Scientist: The target is a DUF6894 domain-containing protein from an unclassified Bradyrhizobium. The site spans a helix face and neighbouring strands and loops, and the binder is an antibody Fv.

Target sequence: MPRYYFDVREAGSLAVDEEGIELLDIEAAQEAAARSLVDMARDALRRNSGDSTPHNLAIEVRDVAGPLLQAKFTVAADRPIR

Starting design: VH: QVQLQESGPGLVKPSETLSLTCTVSGGRFIPGLRAWGWIRQPPGKGLEWIGSIHSTTSASYNPSLKSRVTISVDTSKNQFSLKMNSMTAADTAVYYCARGGGYYGSSSDYYFDASFDYWGQGTLVTVSS VL: QSALTQPPSVSGAPGQRVAISCTGSSANIGAGNSVHWYQQLPRTAPKLLIYGNNRRPSGVPDRFSGSQSGTSASLVITGLQPEDEADYFCQSWDSSLSAAVFGTGTKVTVL

Folding the sequences together gives this model.
């Protein structure tokens, strides 16, 4: 079963995944990245409630051969609706 | 290397609520990537799964305990917690927290079919008046 | 909640082979759900021994092996060592209960 690594990029800072996790295939890895990204984005928004500062979050998925895919989340406030 | 450590009271009175916390160190705590669970073991008896978290907002529970159990997450402290209401003498056990291993058939099946690859040391909770 | 059934105890002399059965149902092992095995030494936490029916984590000796067929699974220990004296538990997902279920446990005694 292949091993995938999930590096987290937040505000330009990269947290490297040195352990990885065994998953069935790349489709499973994409689903794990998406689920984790939504979860982390929700938590970041809760911590910053009322803050309109742009927020960038990405999960960069790789295997032993190198990069495979990434999932990105960007939150920016457009004009306030009043 | 990931390490898990249970903390909380060792003695709980009947009818009261148990609160335990598992602190994750030496590794990554990403609730949506791996399942994180609670398992208990009455003295001299077998293992019983209590429940697992699958994200910061989602958990699954043993149906026989579900009505009185809540598992919650605090990512800022790298912690997840167990709350169990209406404790009785039958709930006296060693309580373990554990990390789910990797396996995927699909995203909804992953943490259901997972092993528990790292365990805390366990904490004994005695229910006595 | 149903438990997976294991013999209460098995024993063997050093160097011998012992096997531990884990009997489930069509709702758990028979539904195609994986079987995992744990070793619990006295007064310690369980340790993952076998996962995904037959896979060994890094650091687990190859004298431990697992298999699955139908609604049952088996853990085999070859070349039995004194340090293998422990309790052993199987575990699988039960699709009808939507719950993880553990086996009843087997004490291995080294004679």
């Amino acid at each position: 079963m292949p091993r995938y690594y999930f590096d987290v990029r937040e505000a330009g800072s990269l947290a490297v995944d040195e352990e990885g996790i065994e998953l069935l295939d790349i489709e499973a890895a994409q689903e794990a990245a998406a689920r984790s990204l939504v979860d982390m984005a929700r938590d970041a928004l809760r911590r910053n409630s009322g803050d309109s500062t742009p927020h960038n979050l990405a999960i960069e998925v790789r295997d032993v051969a190198g990069p495979l895919l990434q999932a990105k989340f960007t939150v920016a406030a457009d004009r306030p609706i009043r | 290397q990931v390490q898990l450590q249970e903390s909380g009271p060792g003695l709980v009175k009947p009818s009261e609520t148990l609160s335990l916390t598992c602190t994750v160190s030496g590794g990554r705590f990403i609730p949506g990537l791996r399942a994180w669970g609670w398992i208990r073991q009455p003295p001299g008896k077998g293992l019983e799964w209590i429940g697992s978290i699958h994200s910061t907002t989602s958990a699954s529970y043993n149906p026989s305990l579900k009505s009185r159990v809540t598992i919650s997450v605090d990512t800022s402290k790298n912690q997840f917690s167990l709350k169990m209401n209406s404790m009785t003498a039958a709930d006296t056990a060693v309580y373990y927290c554990a990390r789910g291993g990797g396996y995927y058939g699909s995203s909804s099946d992953y943490y259901f079919d997972a092993s528990f690859d790292y365990w805390g040391q366990g904490t004994l909770v005695t229910v006595s008046s | 909640q149903s438990a997976l059934t294991q013999p209460p105890s098995v024993s063997g002399a050093p160097g011998q082979r012992v096997a531990i059965s884990c009997t489930g149902s069509s709702a758990n092992i028979g539904a195609g759900n994986s079987v995992h095995w744990y070793q619990q030494l006295p007064r310690t936490a369980p340790k993952l021994l076998i996962y995904g029916n037959n896979r060994r984590p890094s650091g687990v000796p190859d004298r431990f092996s697992g298999s699955q067929s139908g609604t049952s699974a088996s853990l085999v220990i070859t070349g039995l060592q004194p340090e293998d004296e422990a309790d052993y538990f199987c575990q699988s997902w039960d699709s009808s209960l939507s719950a993880a279920v553990f086996g009843t446990g087997t004490k291995v005694t080294v004679l």

Colleague: All structures and effects here come from computation, not experiment. H: and L: mark the binder's heavy and light chains, each numbered sequentially, and unprefixed residues are the target's. Each variant is built on the running best and compared with it.

Scientist: What does H:R34Y+H:S55I do to complex formation?

Colleague: It is predicted to be strongly disfavoured. H:R34 in CDR-H1 originally forms a salt bridge with E19 and hydrogen-bonds to the G20 backbone, while H:S55 in CDR-H2 grazes D39. The variant cannot be placed reliably, so its contacts are unknown.

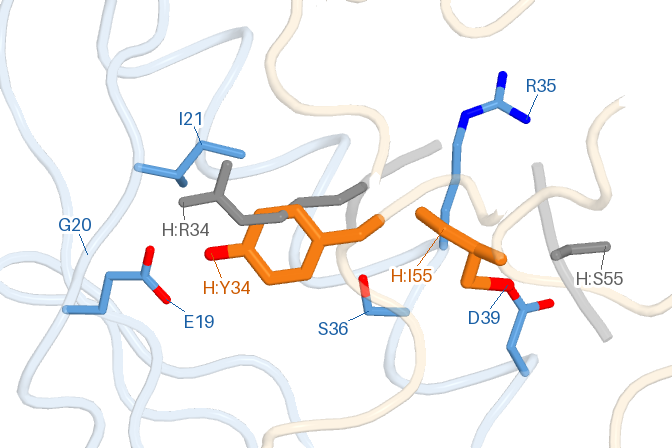
H:R34Y+H:S55I near E19, G20 and D39, with old side chains gray, new ones orange and target residues blue. The close-ups each come from a single predicted structure, whose polar contacts are dashed; some don't hold up in repeat predictions, and the text doesn't count them.

Scientist: Does H:R99S+H:Y104W cost us any binding?

Colleague: Yes, predicted binding drops. In CDR-H3, tryptophan keeps the tyrosine's contact with L23, but serine gives up the H:R99 salt bridge to E19. H:R34 loses its own bridge too, suggesting that leaving this acid unpaired is costly.

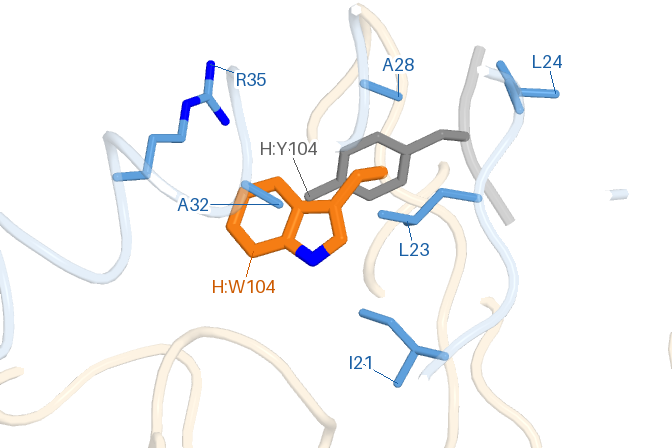
H:Y104W with I21, L23 and L24.

Scientist: Does H:G32S+H:Y111Q leave affinity intact?

Colleague: Predicted affinity actually increases, and this becomes the running best. H:G32 offers only backbone hydrogen bonds to R35 and S36. Serine adds a small polar side chain, bonding to S36 and nestling against it and D39. Position H:111 skims R35 either way, and H:Y103 gains a backbone hydrogen bond with E22. Serine is a plausible contributor, but is not tested alone.

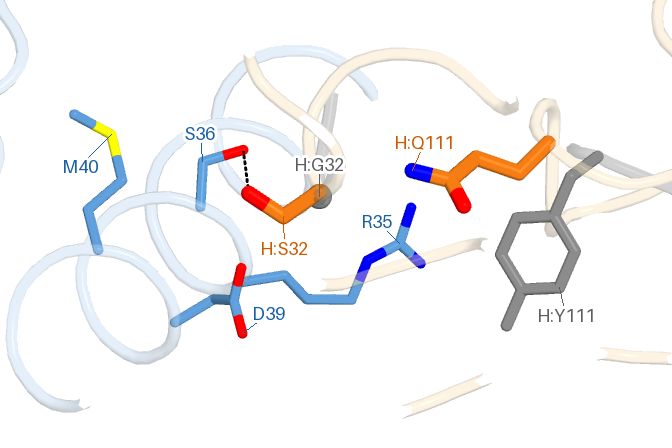
H:G32S+H:Y111Q beside R35, S36 and D39.

Scientist: What is the outlook for H:R34H+H:G102L?

Colleague: Complex formation is predicted to be about unaffected, so neither is kept. Histidine retains contact with I21 but loses the bonds to E19 and G20. In CDR-H3, leucine rests on I21 and L23, where glycine hardly reaches the target. That hydrophobic contact may offset the polar losses.

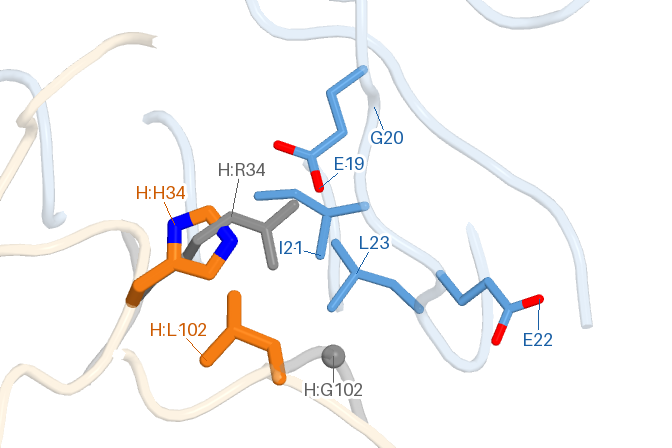
H:R34H+H:G102L with E19, G20, I21 and L23.

Scientist: Is there a binding penalty for H:G102K+H:Y110W?

Colleague: Yes, a large predicted one. Lysine gains a salt bridge with E22, but tryptophan loses the tyrosine's hold on L23 and R35, and the H:Y103 backbone bond to E22 disappears. The new charge pair apparently cannot make up for a poorer CDR-H3 fit.

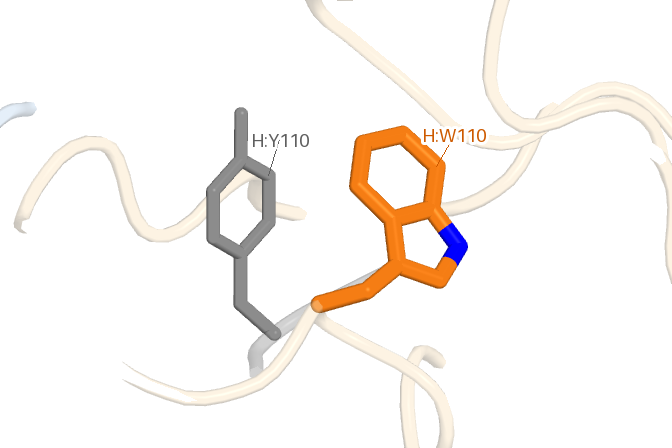
H:Y110W, with the old binder laid onto the new pose and no target residue close enough to draw.

Scientist: Does affinity survive H:R28K+H:Y104R?

Colleague: No, predicted affinity falls. H:R28 in CDR-H1 hydrogen-bonds to the F6 backbone and pairs with D17. Lysine keeps the charge but neither interaction, so arginine's reach and branched tip probably matter. Position H:104 stays marginal, near M1.

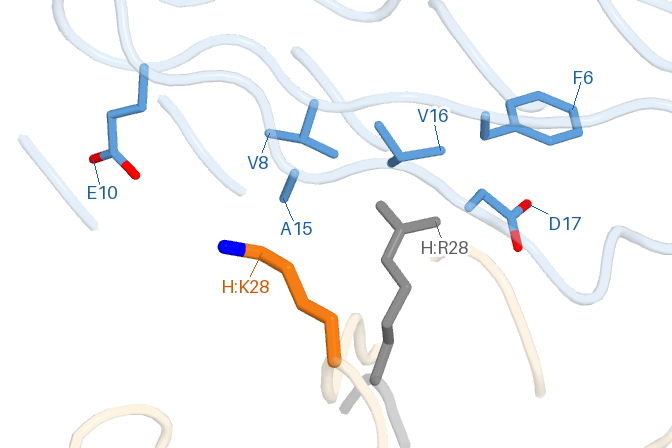
H:R28K with F6, V8, A15 and D17.

Scientist: How does the complex fare with H:S55Y+L:R55Y?

Colleague: Its formation is predicted to be disfavoured. The heavy-chain tyrosine reaches D39 and hydrogen-bonds to D43, while the CDR-L2 tyrosine preserves contact with M1. However, H:T56 loses its backbone bond to D39 and H:S32 sits less snugly, so the added bulk may unsettle its neighbours.

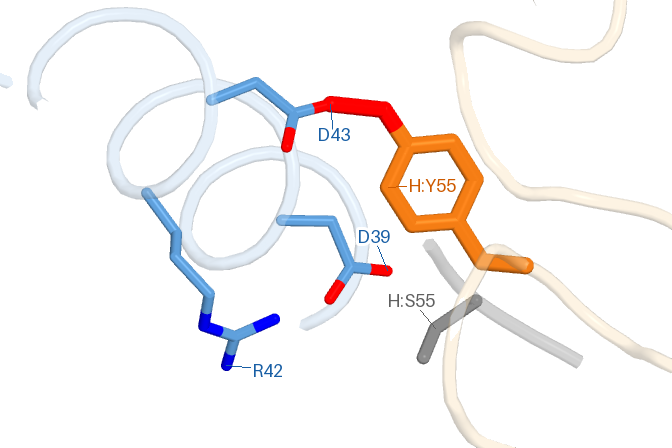
H:S55Y beside D39, R42 and D43.

Scientist: Do we give up binding with H:R34F+H:G102S?

Colleague: Yes, a great deal in the prediction. Phenylalanine touches I21 but cannot bond to E19 or G20. Serine, unlike the earlier leucine, adds no real packing that might compensate, and the H:Y103 bond to E22 goes too.

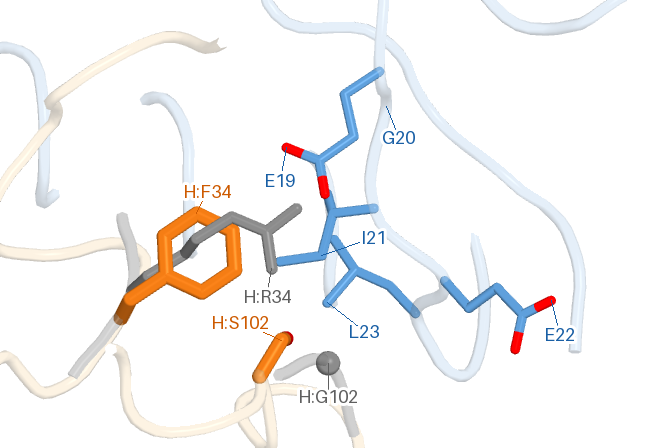
H:R34F+H:G102S with E19, G20, I21 and E22.

Scientist: Is affinity preserved with H:R28H+H:S32H?

Colleague: No, it is predicted to fall sharply. H:H28 finds A15 and the V16 backbone but loses the F6 bond and D17 salt bridge. H:H32 still lies against S36 and D39, without serine's hydrogen bond. The rings seem to keep contact at the expense of polar geometry.

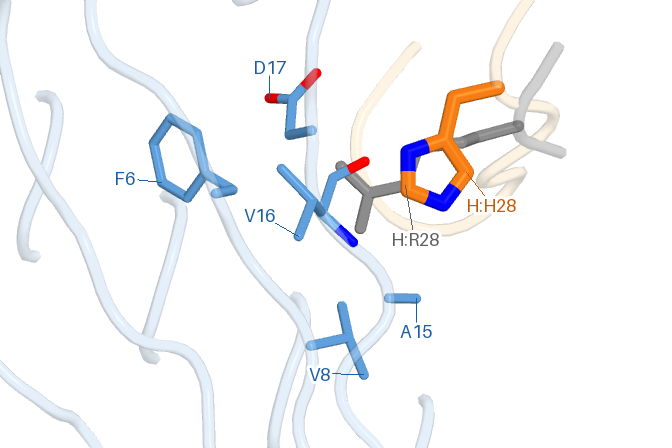
H:R28H with F6, A15, V16 and D17.

Scientist: What should we expect from H:L33D+H:Y110E?

Colleague: Complex formation is predicted to be heavily disfavoured, with no trustworthy binding orientation. H:L33 normally covers F6, and H:Y110 lies against L23 and R35. Acids are presumably poor replacements beside those hydrophobic groups, where burial would strip away their water.

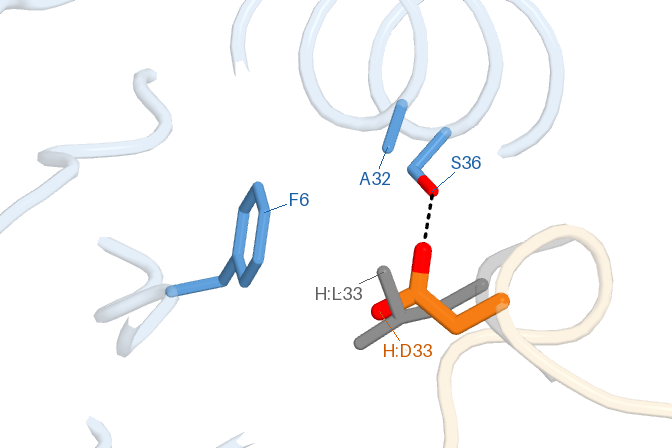
H:L33D near F6, A32 and S36.

Scientist: Does H:S32T+H:Y103T cost binding?

Colleague: Yes, predicted binding weakens. H:T32 keeps the S36 hydrogen bond. H:T103 touches M1 but abandons the tyrosine's contacts with E22, L23 and L24, and L:Y51 also lets go of E22. That loosened patch is the likelier cause.

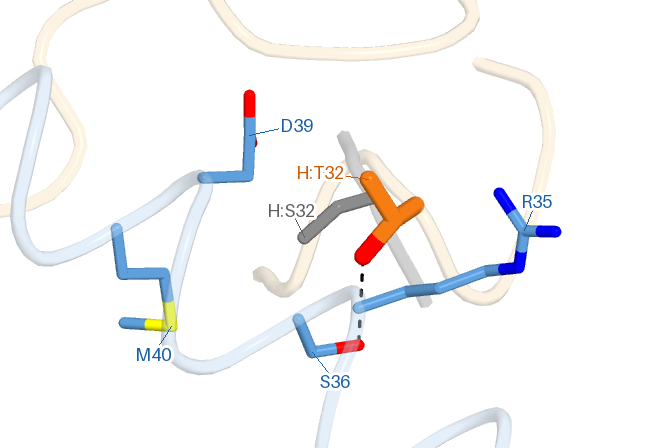
H:S32T with R35, S36 and D39.

Scientist: Does affinity hold with H:S55R+H:T57W?

Colleague: No, the predicted drop is large. The H:T57 hydrogen bond to R42 vanishes, neither new side chain engages the target consistently, and H:T56 slips off D43. Together they may be too bulky for CDR-H2 to sit against the helix.

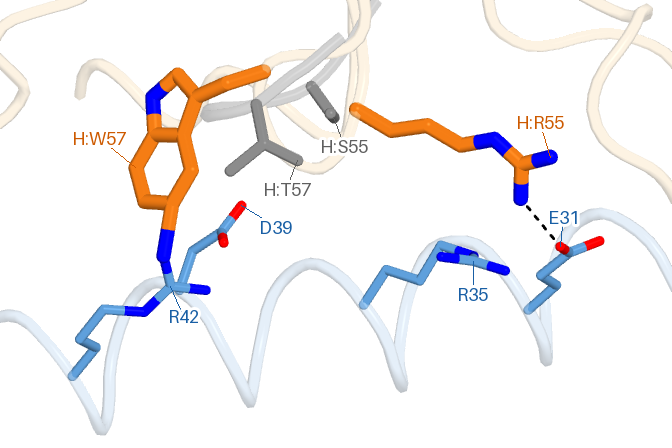
H:S55R+H:T57W near D39 and R42, with the old binder laid onto the new pose.

Scientist: What is the forecast for H:R28W+H:G102K?

Colleague: Complex formation is predicted to be much less favourable. Tryptophan spreads over V8, A15, V16 and D17 and makes hydrogen bonds, yet loses the F6 bond and the salt bridge. Lysine finds no lasting partner, and H:Y103 again releases E22. Broader contact at H:28 does not rescue the pair.

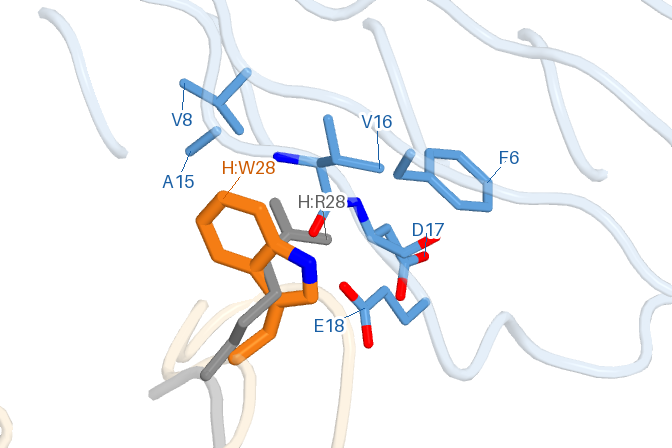
H:R28W with F6, V8, V16 and D17.

Scientist: Do we pay anything for H:T57R+H:Y104S?

Colleague: No, it is predicted to gain binding and becomes the running best. Arginine trades threonine's hydrogen bond for packing against R42, despite the nearby positive charges of R42 and R46. Serine drops only glancing contacts, while H:Y103 gains M1 and H:Q111 hydrogen-bonds to R35. A smaller H:104 may let CDR-H3 settle, but the contacts do not clearly explain the gain.

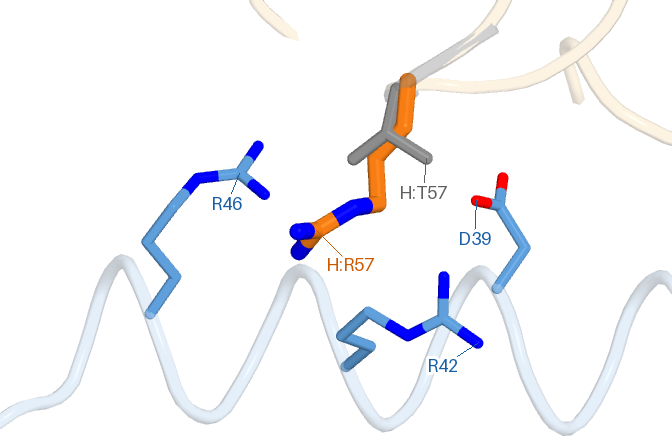
H:T57R beside D39, R42 and R46.

Scientist: Does H:R28D+H:T56I leave affinity unharmed?

Colleague: No, predicted affinity falls steeply. Aspartate loses the F6 bond and brings negative charge near D17. Isoleucine keeps the backbone bond and packing at H:56 but lacks threonine's hydroxyl for D39. The H:R34 bridge to E19 also breaks.

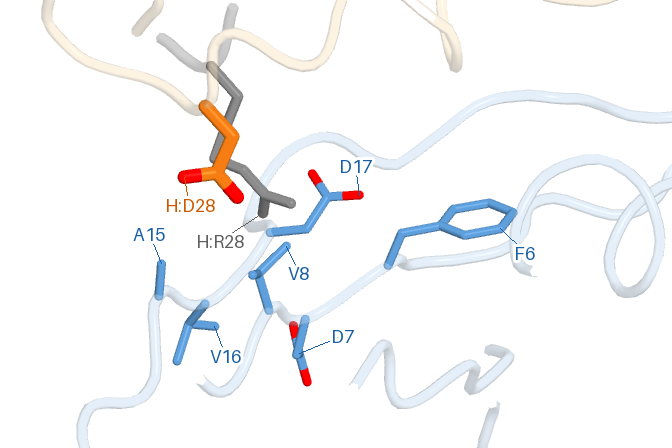
H:R28D with F6, A15, V16 and D17.

Scientist: How does H:Y103W+H:Y110M affect complex formation?

Colleague: It is predicted to be disfavoured. Tryptophan only brushes the target, whereas H:Y103 fits against M1, L23 and L24 and bonds to E22. Methionine loses the L23 contact and R35 hydrogen bond of H:Y110. Hydrophobicity alone seems insufficient here.

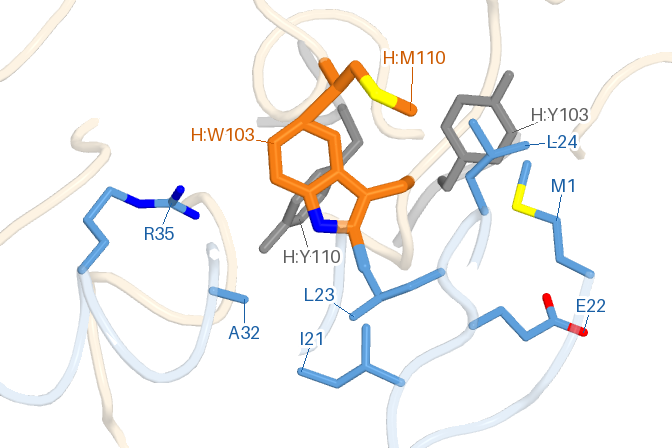
H:Y103W+H:Y110M with M1, E22, L23, L24 and R35.

Scientist: Is any binding lost with H:T56K+L:R55W?

Colleague: Yes, the predicted loss is severe. Lysine gains a salt bridge to D43, but gives up threonine's side-chain bond to D39 and approaches the like-charged R46. Tryptophan has a weaker hold on M1 than L:R55. Either change could be responsible.

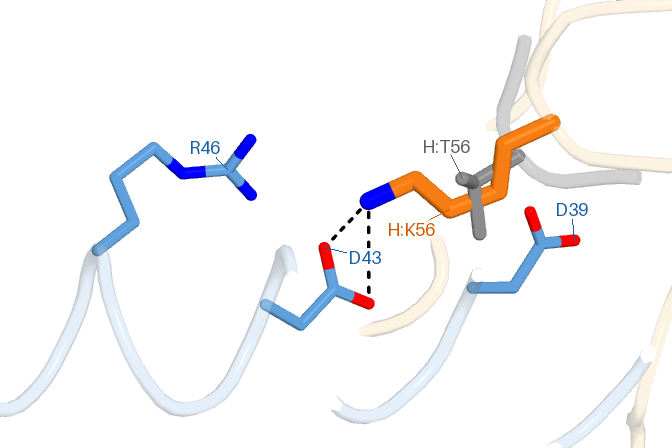
H:T56K beside D39, D43 and R46.

Scientist: Is affinity maintained with H:R34E+H:G102F?

Colleague: No, it is predicted to be far lower. Glutamate loses arginine's contacts with E19, G20 and I21, plausibly through repulsion from E19. Phenylalanine reaches I21, but the binder shifts, and H:R28 and H:S32 lose their bonds to F6 and R35.

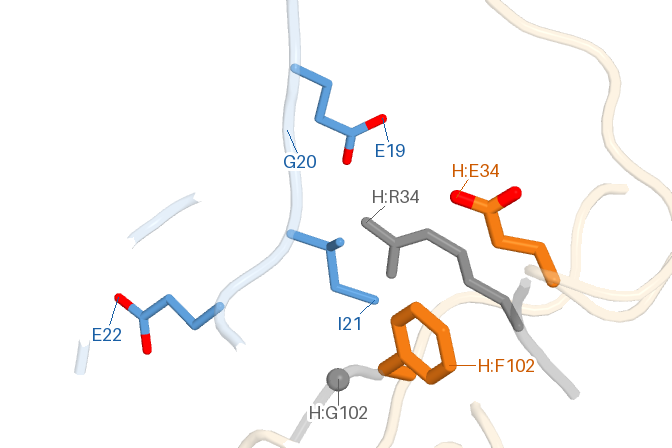
H:R34E+H:G102F with E19, G20, I21 and E22.

Scientist: Which design comes out best overall?

Colleague: The one carrying H:G32S+H:T57R+H:Y104S+H:Y111Q. It is predicted to bind far better than the start, with a confidently modelled interface.

Final design: VH: QVQLQESGPGLVKPSETLSLTCTVSGGRFIPSLRAWGWIRQPPGKGLEWIGSIHSTRSASYNPSLKSRVTISVDTSKNQFSLKMNSMTAADTAVYYCARGGGYSGSSSDYQFDASFDYWGQGTLVTVSS VL: QSALTQPPSVSGAPGQRVAISCTGSSANIGAGNSVHWYQQLPRTAPKLLIYGNNRRPSGVPDRFSGSQSGTSASLVITGLQPEDEADYFCQSWDSSLSAAVFGTGTKVTVL

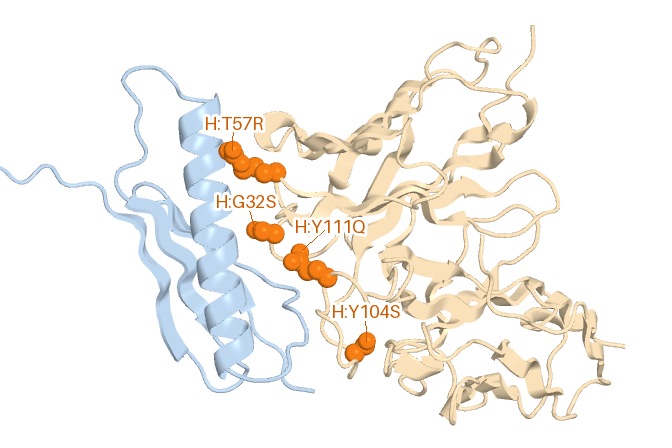
The final complex, with the target pale blue, the binder pale orange and side chains that differ from the start as orange spheres.

Scientist: So what does this target want from a binder?

Colleague: Along the strands and acidic loop, the predictions favour arginines: H:R28 for the F6 backbone and D17, and H:R34 and H:R99 for E19. Histidine at H:34 is tolerated in the company of H:L102. The hydrophobic surfaces suit H:L33 against F6 and I21, and tyrosines at H:103 and H:110 around L23, with L:Y51 holding E22 and L:R55 against M1.

On the helix, they favour small hydroxyl side chains: H:S32 for S36, H:T56 for D39 and framework H:T75 for D43 and R47. H:Q111 bonds to R35, while H:R57 against R42 is favoured together with a small H:S104.

They argue against acids at H:28, H:33, H:34 and H:110, bulk at H:55, and trading established hydrogen bonds for bigger rings or new salt bridges. Since every substitution comes paired, these preferences for single positions remain inferences.